The target, an HTH iclR-type domain-containing protein: MLEFEPTISQRRRFGLFLLSAYRELRNVYPGGFESFLVATCAAMGNRHTGKPVNVSSIAAMTGIPRPTVIRKLHLLEEIGLASRSETRHGTMVSMSAESWDHVRPHVARLLELETELHTVSEN

The starting design, a 77-residue minibinder: SELRKKLEKLRKENYKVAKKVLEMPPSEERNKGLFDILAALFIMKAVDSNPDIDPEDLKEALENIEILIERLRKAAQ

Modelled complex:
């Protein structure tokens, strides 16, 4: 049983890391994993310019339907983590600096998990 | 392999510097570092899942990890 097939073991541990990342990141913001994707996309900005993106661009970049993006943004706005403003380029989305404090503990947990999964794999 | 040994060294370095960044007070530098930590974790696990990776691709992945670690070190200064 302890004889390893390193390729299979590494793939299983990668899969466990991915599942754990989903479970962690779905808890960052209200509205689940889609809210995390919407917020990340907004924080990243335009891939060519780095500037803020509008709601339609977030929907296109994430593949999330525009009405769902709007609902997730509403949840984020209710707790003060996002804001929208109307411009000639559309409804622009901005994430607050505070939104990152919601991410930190999940990143910390994923860092520890990666180390734990890797240590078992190498031993 | 020598490249796999370098990956293990970088994994340990990433853990140390990522812990420092996670302990920083809120700041723009800390916030950018959070994404860099995630990026490094995913690159390392992707490499772990591909034991047959072309050595040139592995070398490129290691260079990207080094860049991320250096950014984390600067953020933690």
């Amino acid at each position: 049983m302890l004889e390893f097939e390193p390729t299979i073991s590494q793939r299983r541990r990668f899969g466990l890391f991915l599942l754990s990342a989903y479970r962690e990141l779905r808890n960052v913001y209200p509205g689940g994993f889609e809210s995390f994707l919407v917020a990340t996309c907004a924080a990243m900005g335009n891939r060519h310019t780095g500037k803020p993106v509008n709601v339609s661009s977030i929907a296109a970049m994430t593949g999330i339907p525009r009405p769902t993006v709007i609902r997730k943004l509403h949840l984020l706005e209710e707790i003060g983590l996002a804001s929208r403003s109307e411009t000639r380029h559309g409804t622009m989305v901005s994430m607050s600096a505070e939104s990152w404090d919601h991410v930190r503990p999940h990143v910390a947990r994923l860092l520890e998990l990666e180390t734990e999964l890797h240590t078992v794999s190498e031993n | 392999s020598e490249l796999r040994k370098k990956l293990e060294k970088l994994r340990k370095e990433n853990y140390k510097v990522a812990k420092k960044v996670l302990e920083m007070p809120p700041s723009e530098e800390r916030n950018k570092g959070l994404f860099d930590i995630l990026a490094a974790l995913f690159i390392m696990k992707a490499v772990d899942s591909n034991p047959d990776i072309d050595p040139e691709d592995l070398k490129e992945a290691l260079e990207n990890i080094e860049i991320l670690i250096e950014r984390l070190r600067k953020a933690a200064q």

The site lay on the target's helices. Its nonpolar surface included F14, F17, L18, W100, V107, L110 and L111, with D101, R104, E112, E114 and H118 offering polar partners. The binder met it with helix 1 and helix 2. All the structures and binding outcomes described here came from computation, and none was measured.

Each mutant was made from the incumbent, the best design so far, and compared with it. The first incumbent was the starting design. From here on, residues belong to the binder unless identified as the target's.

The short version for R11K with A46P: likely no change in predicted binding. On helix 1, lysine kept the arginine's hydrogen bond to target H118 but lost its salt bridge to target E114. On helix 2, proline rested against target F14, which alanine had only grazed. A small loss and a small gain may have cancelled, and the incumbent stayed.

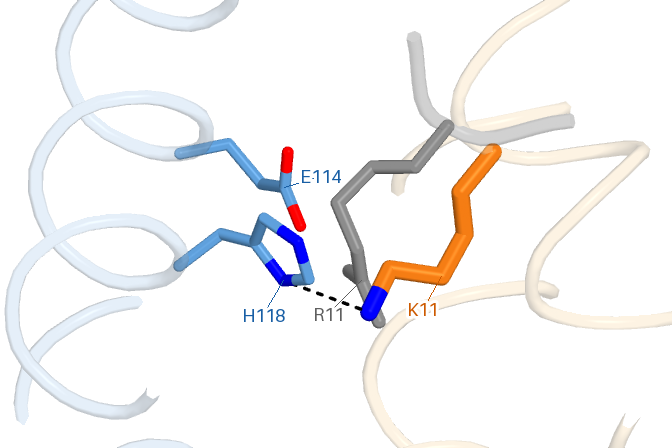
R11K beside target E114 and H118, with the old side chain gray, the new one orange and target residues blue. Each close-up shows one of several predicted models, with close polar atoms joined by dashes; the text follows the consensus of the predictions, so the two can differ.

Binding with L22P and L34I was predicted to worsen sharply. L22 had lain against target V107 and A108, with a backbone hydrogen bond to target R104, while L34 had met target W100, R104 and V107. The mutant could not be placed reliably, so its contacts were unknown. Proline lacks the amide hydrogen a helix uses, and isoleucine branches close to the backbone, so either could have disturbed this patch.

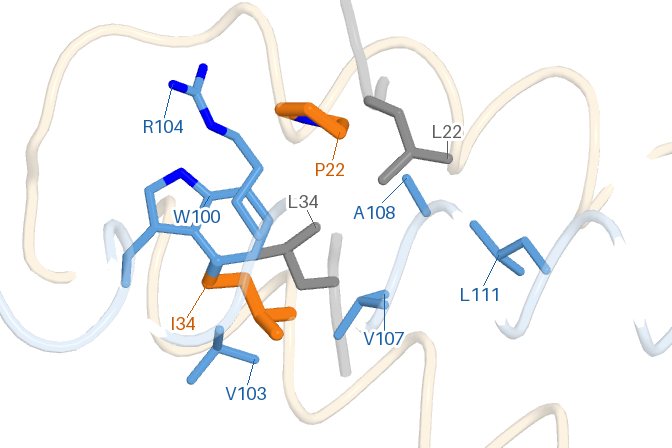
L34I and L22P, with target W100, R104, V107 and A108.

The A18I and E23W mutant seemingly had far lower affinity than the incumbent, as modelled. A18 had sat against target L111, whereas E23 had made no lasting contact. No dependable complex emerged. An alanine already touching the target may leave little room for isoleucine, although the bulky tryptophan could also have been responsible.

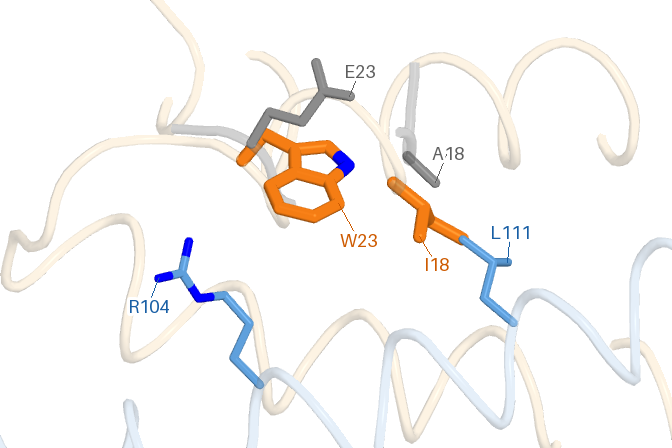
A18I and E23W, with target R104 and L111.

With E8V and F42N in place, the target was predicted to be engaged less well than by the incumbent. The ring of F42 had covered target F17 and L18, and the small, polar asparagine held neither. Valine gave up E8's hydrogen bond to target H118, though D48 picked one up. Uncovering the nonpolar patch seemed the likelier cost, but the substitutions were not tested separately.

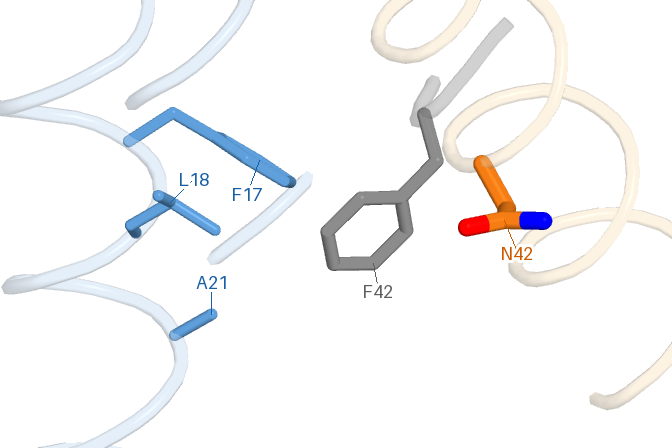
F42N, with target F17, L18 and A21.

Computationally, the binder carrying M44R and D48N bound comparably to the incumbent and was not kept. Arginine formed a salt bridge with target E114, and asparagine removed a negative charge near that same glutamate. However, R11 lost its own bridge to target E114, and L34 and L41 lost some nonpolar contact. Even with new contacts to target R47, the mutant appeared mainly to have traded interactions.

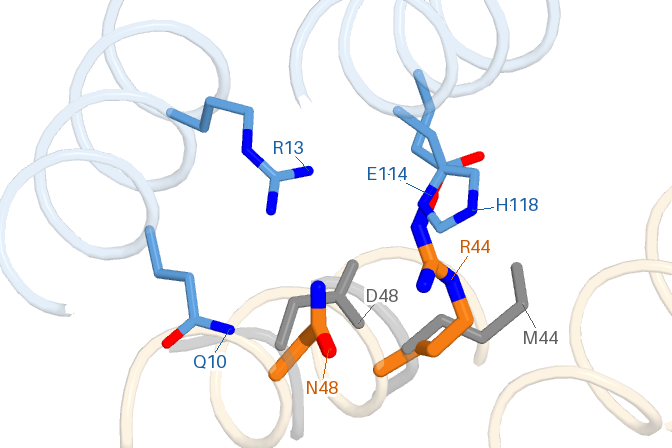
D48N and M44R, with target Q10, R13, E114 and H118.

My read on the prediction for N31D with I37V: probably a loss in affinity. Aspartate still lay against target W100 and added a backbone hydrogen bond to target R47, and valine still reached target V107. The contacts did not explain the loss.

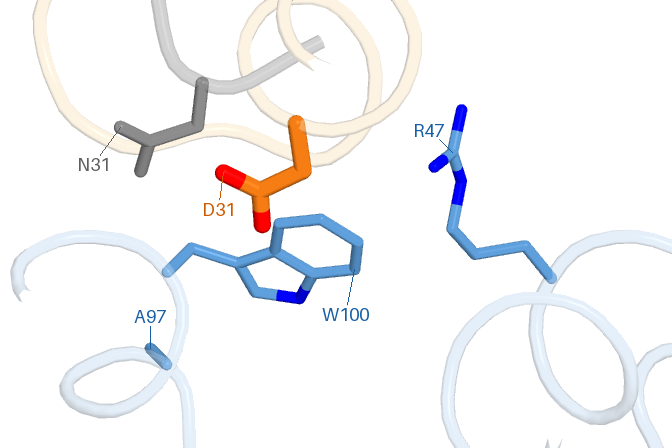
N31D, with target R47, A97 and W100.

The short version for N31V with L38M: likely much worse binding, by prediction. N31 had leaned on target W100 and L38 on target V107, but the mutant found no convincing position. Valine is a mediocre helix former, and methionine differs from leucine in shape, so either might have upset the seating of helix 2. Being nonpolar does not by itself make a side chain fit.

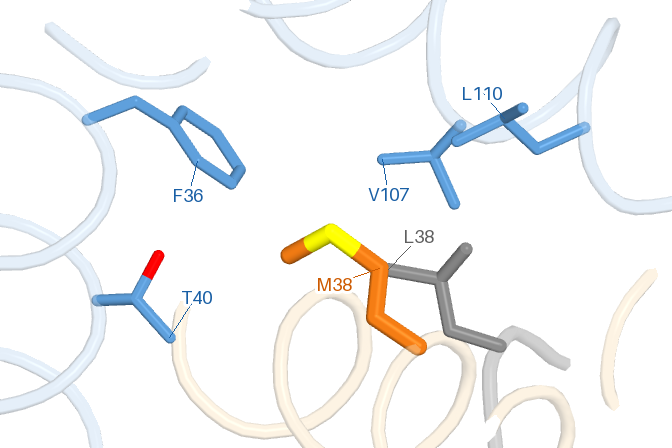
L38M, with target F36, T40, V107 and L110.

Modelled binding with R11Y and L41E worsened greatly. L41 had nestled among target F17, L110, L111 and E114, and R11 had paired with that glutamate. No trustworthy arrangement was found for the mutant. Plausibly, E41 would have buried a negative charge among nonpolar groups and beside another acid, just as tyrosine took away a positive partner.

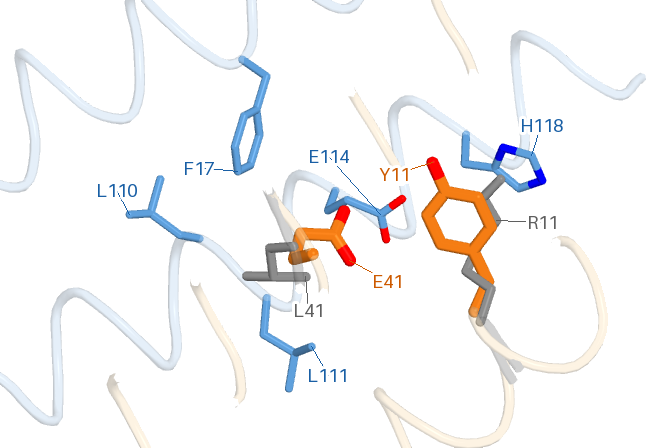
L41E and R11Y laid onto the earlier design's pose, with target F17, L110, L111, E114 and H118.

Seemingly, the Y15R and E23A mutant's computed affinity was about the same as the incumbent's. Tyrosine had contacted target L111 and hydrogen-bonded to target E112. Arginine met target T115 instead, K19 lost its salt bridge to target E112, and A23 only brushed target R104. This part of helix 1 appeared tolerant of change, but the incumbent stayed.

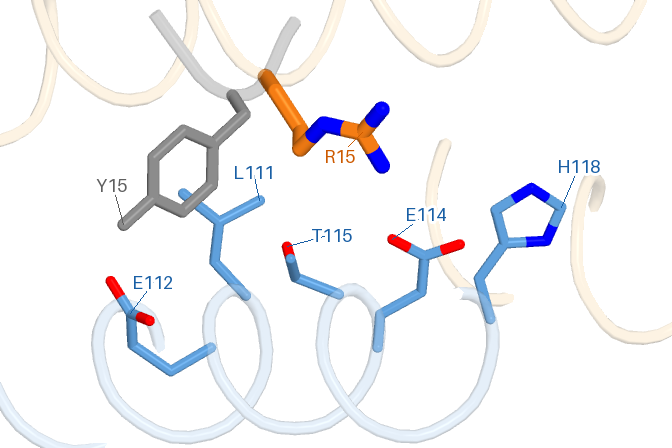
Y15R, with target L111, E112 and T115.

With F35M and P51L in place, the target was engaged better in the prediction than by the incumbent. Methionine kept the phenylalanine's contacts with target T40 and W100. In the loop after helix 2, proline had scarcely reached target Q10, whereas leucine settled against target T7 and Q10. D48 also no longer sat close to target E114. The longer footprint or methionine's flexibility could have helped, and both substitutions went forward in the new incumbent.

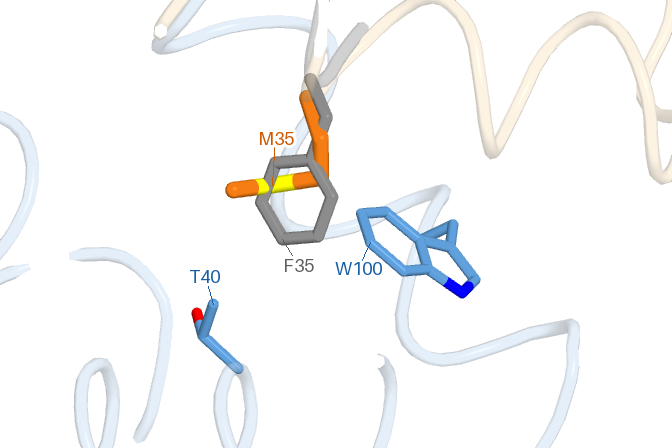
F35M, with target T40 and W100.

Computationally, the binder carrying L34K and I37L bound far less favorably than this new incumbent. L34 had fitted against target W100 and R104, and I37 against target V107. The mutant's placement was too uncertain to read contacts from. Lysine would have brought a positive charge beside the target's arginine, a plausible penalty, though the altered branching at position 37 may also have mattered.

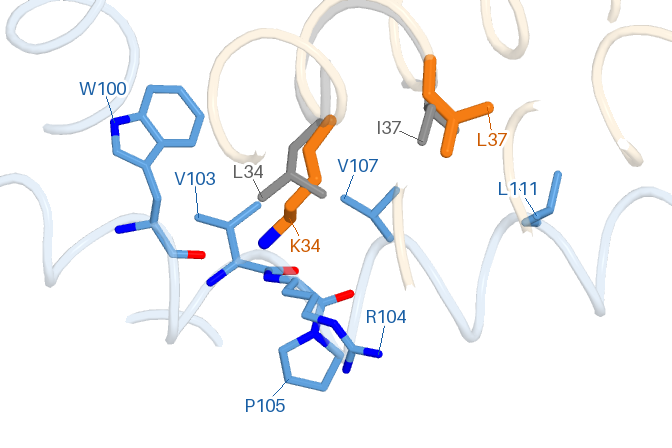
L34K and I37L laid onto the earlier design's pose, with target W100, V103, R104 and V107.

My read on N31F with N38 replacing leucine (L38N): probably a large loss in predicted affinity. Phenylalanine kept the contact with target W100 and added target A43, M95 and V103, while position 38 touched the target only lightly before and after. But the binder shifted, pulling L22 off target V107 and L34 off target W100. One residue's new contacts may have come at the expense of the overall fit, and a polar N38 probably suited its nonpolar surroundings poorly.

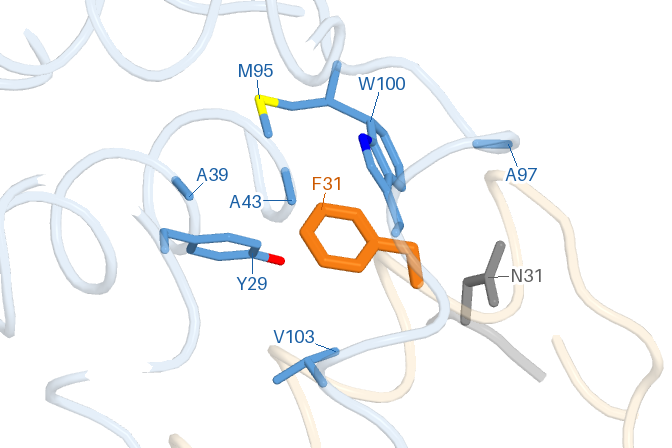
N31F, with target A43, M95, W100 and V103.

The short version for R30K with F42Y: predicted binding was likely far worse. Both look conservative on paper, yet lysine lost the arginine's salt bridge to target D101. Of the target residues F17, L18 and A21 that F42 had covered, tyrosine kept only L18. Its hydroxyl may have been hard to accommodate on that nonpolar surface, but the blame could not be divided between the two substitutions.

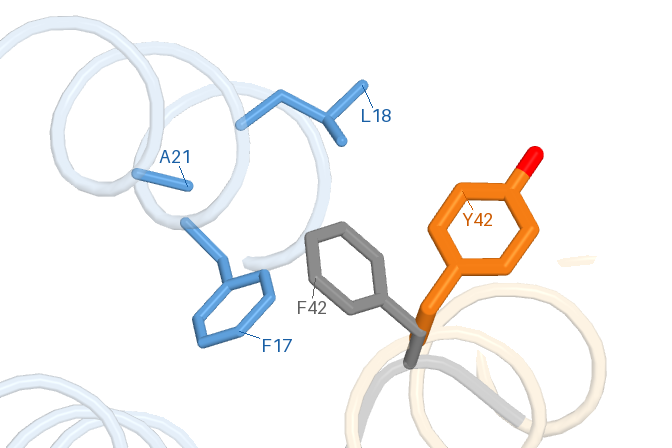
F42Y, with target F17, L18 and A21.

Binding with N31R and L41I worsened in the calculation. Arginine stayed against target W100, as asparagine had. Isoleucine retained target L111 and E114 but exchanged target L110 for F17. These modest differences offered no clear cause, although side-chain shape at 41 or added charge at 31 might have contributed.

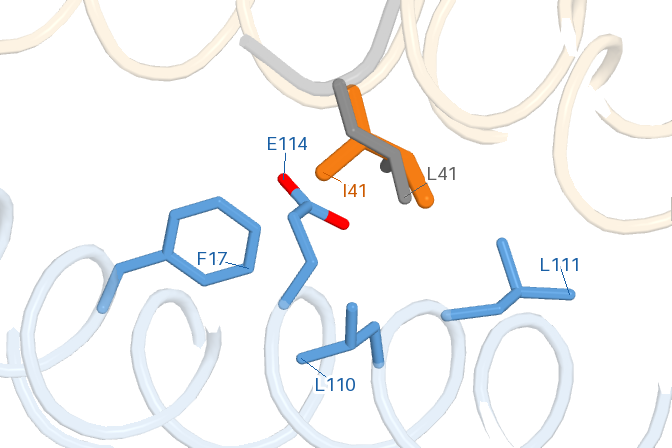
L41I, with target F17, L110, L111 and E114.

The L41M and K45A mutant's predicted affinity was seemingly higher than the incumbent's. Unbranched methionine reached target F17 and L110 together while keeping target L111 and E114. Alanine still touched target F14 and F17. It gave up the lysine's salt bridge to target E114, but also removed a positive charge near target R13. Better packing and less repulsion may have outweighed the lost polar contacts, which included R11's bridge to target E114. This mutant became the incumbent.

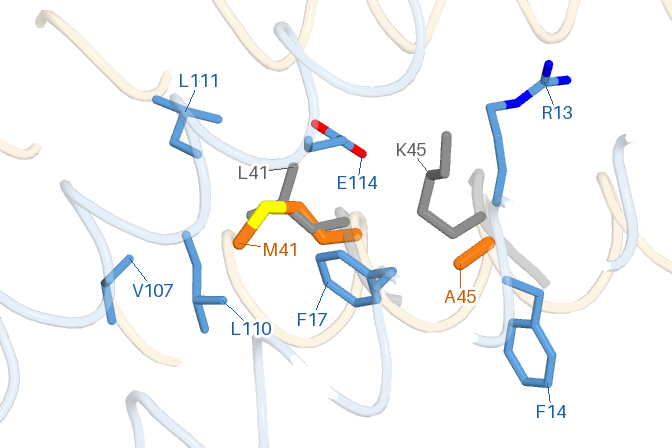
L41M and K45A, with target R13, F14, F17, L110, L111 and E114.

With M24A and K32E in place, modelled engagement of the target was better than the incumbent's. Loop position 24 had no persistent contact before or after. K32 had none either, but glutamate formed a salt bridge with target R47, and E28, one helical turn away, joined it. S49 also gained a hydrogen bond to the backbone of target Q10. The charge reversal was the more visible explanation, though M24A could have acted indirectly. Both were carried into the new incumbent.

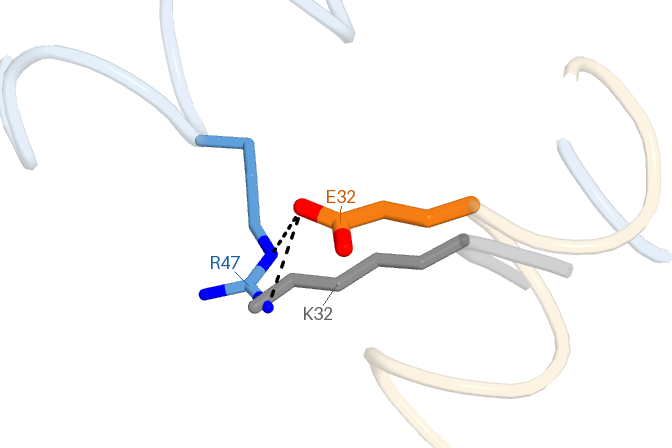
K32E, with target R47.

Computationally, the binder carrying L22F and E28L bound very unfavorably compared with the incumbent. Phenylalanine kept the leucine's contacts with target V107 and A108, adding target L111 and a backbone hydrogen bond to target R104. However, L28 could not replace the glutamate's bridge to target R47, and R30 lost its bridge to target D101. D36 now paired with target R47, but R71 brought a like charge near it. The disturbed charge pairing may have cost more than the ring supplied.

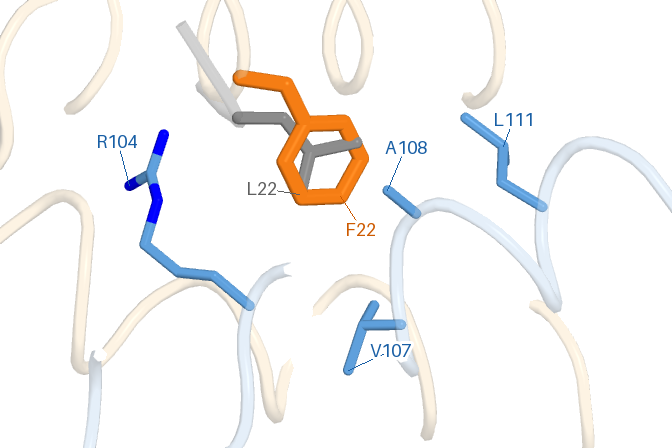
L22F, with target R104, V107, A108 and L111.

My read on R11E with L51K: probably a large loss in computed affinity. Glutamate kept a hydrogen bond to target H118 but lost the arginine's close fit against target E114 and H118. L51 had rested on the target's Q10 and R11, whereas lysine only skimmed target Q10, and S49 lost its hydrogen bond there. Each substitution put a charge into a region of like charge, which may have loosened both contacts.

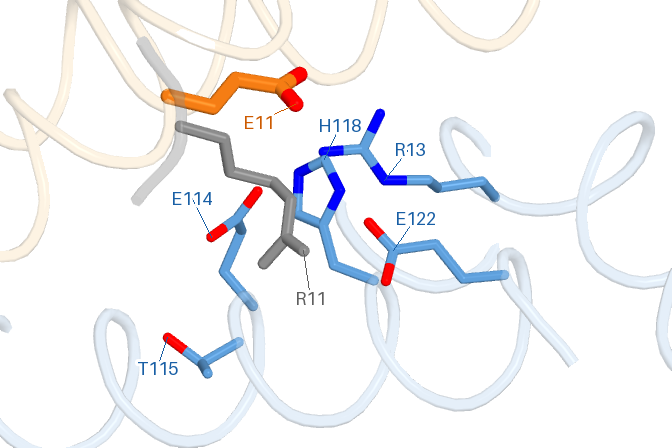
R11E, with target R13, E114, T115, H118 and E122.

The best design overall was therefore the incumbent carrying M24A, K32E, F35M, L41M, K45A and P51L. It was predicted to bind far better than the start, and its interface was modelled with confidence.

Its sequence: SELRKKLEKLRKENYKVAKKVLEAPPSEERNEGLMDILAAMFIMAAVDSNLDIDPEDLKEALENIEILIERLRKAAQ

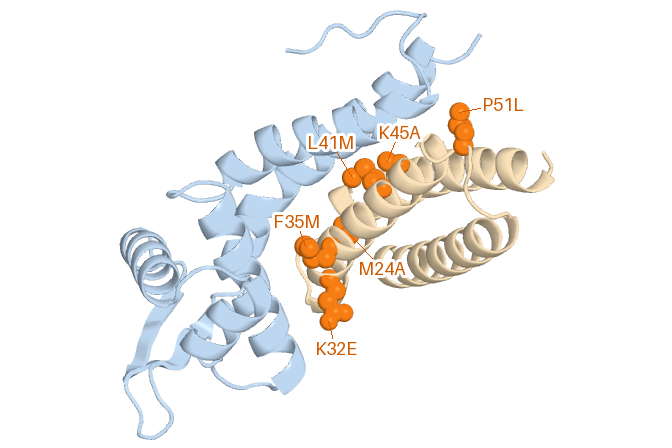
The whole final complex, with the target pale blue, the binder pale orange and side chains that differ from the start as orange spheres.

The predictions favored a closely fitted nonpolar face on helix 2. L34 and M35 met target W100, I37 and L38 met target V107, and flexible M41 spanned target F17, L110 and L111. F42 covered target F17, L18 and A21, with small A45 and A46 against target F14. Helix 1 supported this face with a small residue at 18 and leucine at 22, and loop residue L51 extended it to the target's Q10 and R11.

Around that face, they favored complementary charges: glutamates at 28 and 32 for target R47, arginine at 30 for target D101, and a long, positive side chain at 11 near target E114 and H118. Positions 15, 23, 44 and 48 appeared more forgiving.

Because substitutions came in pairs, any lesson about one position remained an inference. With that caution, the predictions argued against charges at 34 or 41, polar groups at 38 or 42, extra bulk at 18, proline or phenylalanine at 22, and like charges facing each other across the rim. They also favored leaving N31 beside target W100, since every mutant that replaced it fared worse.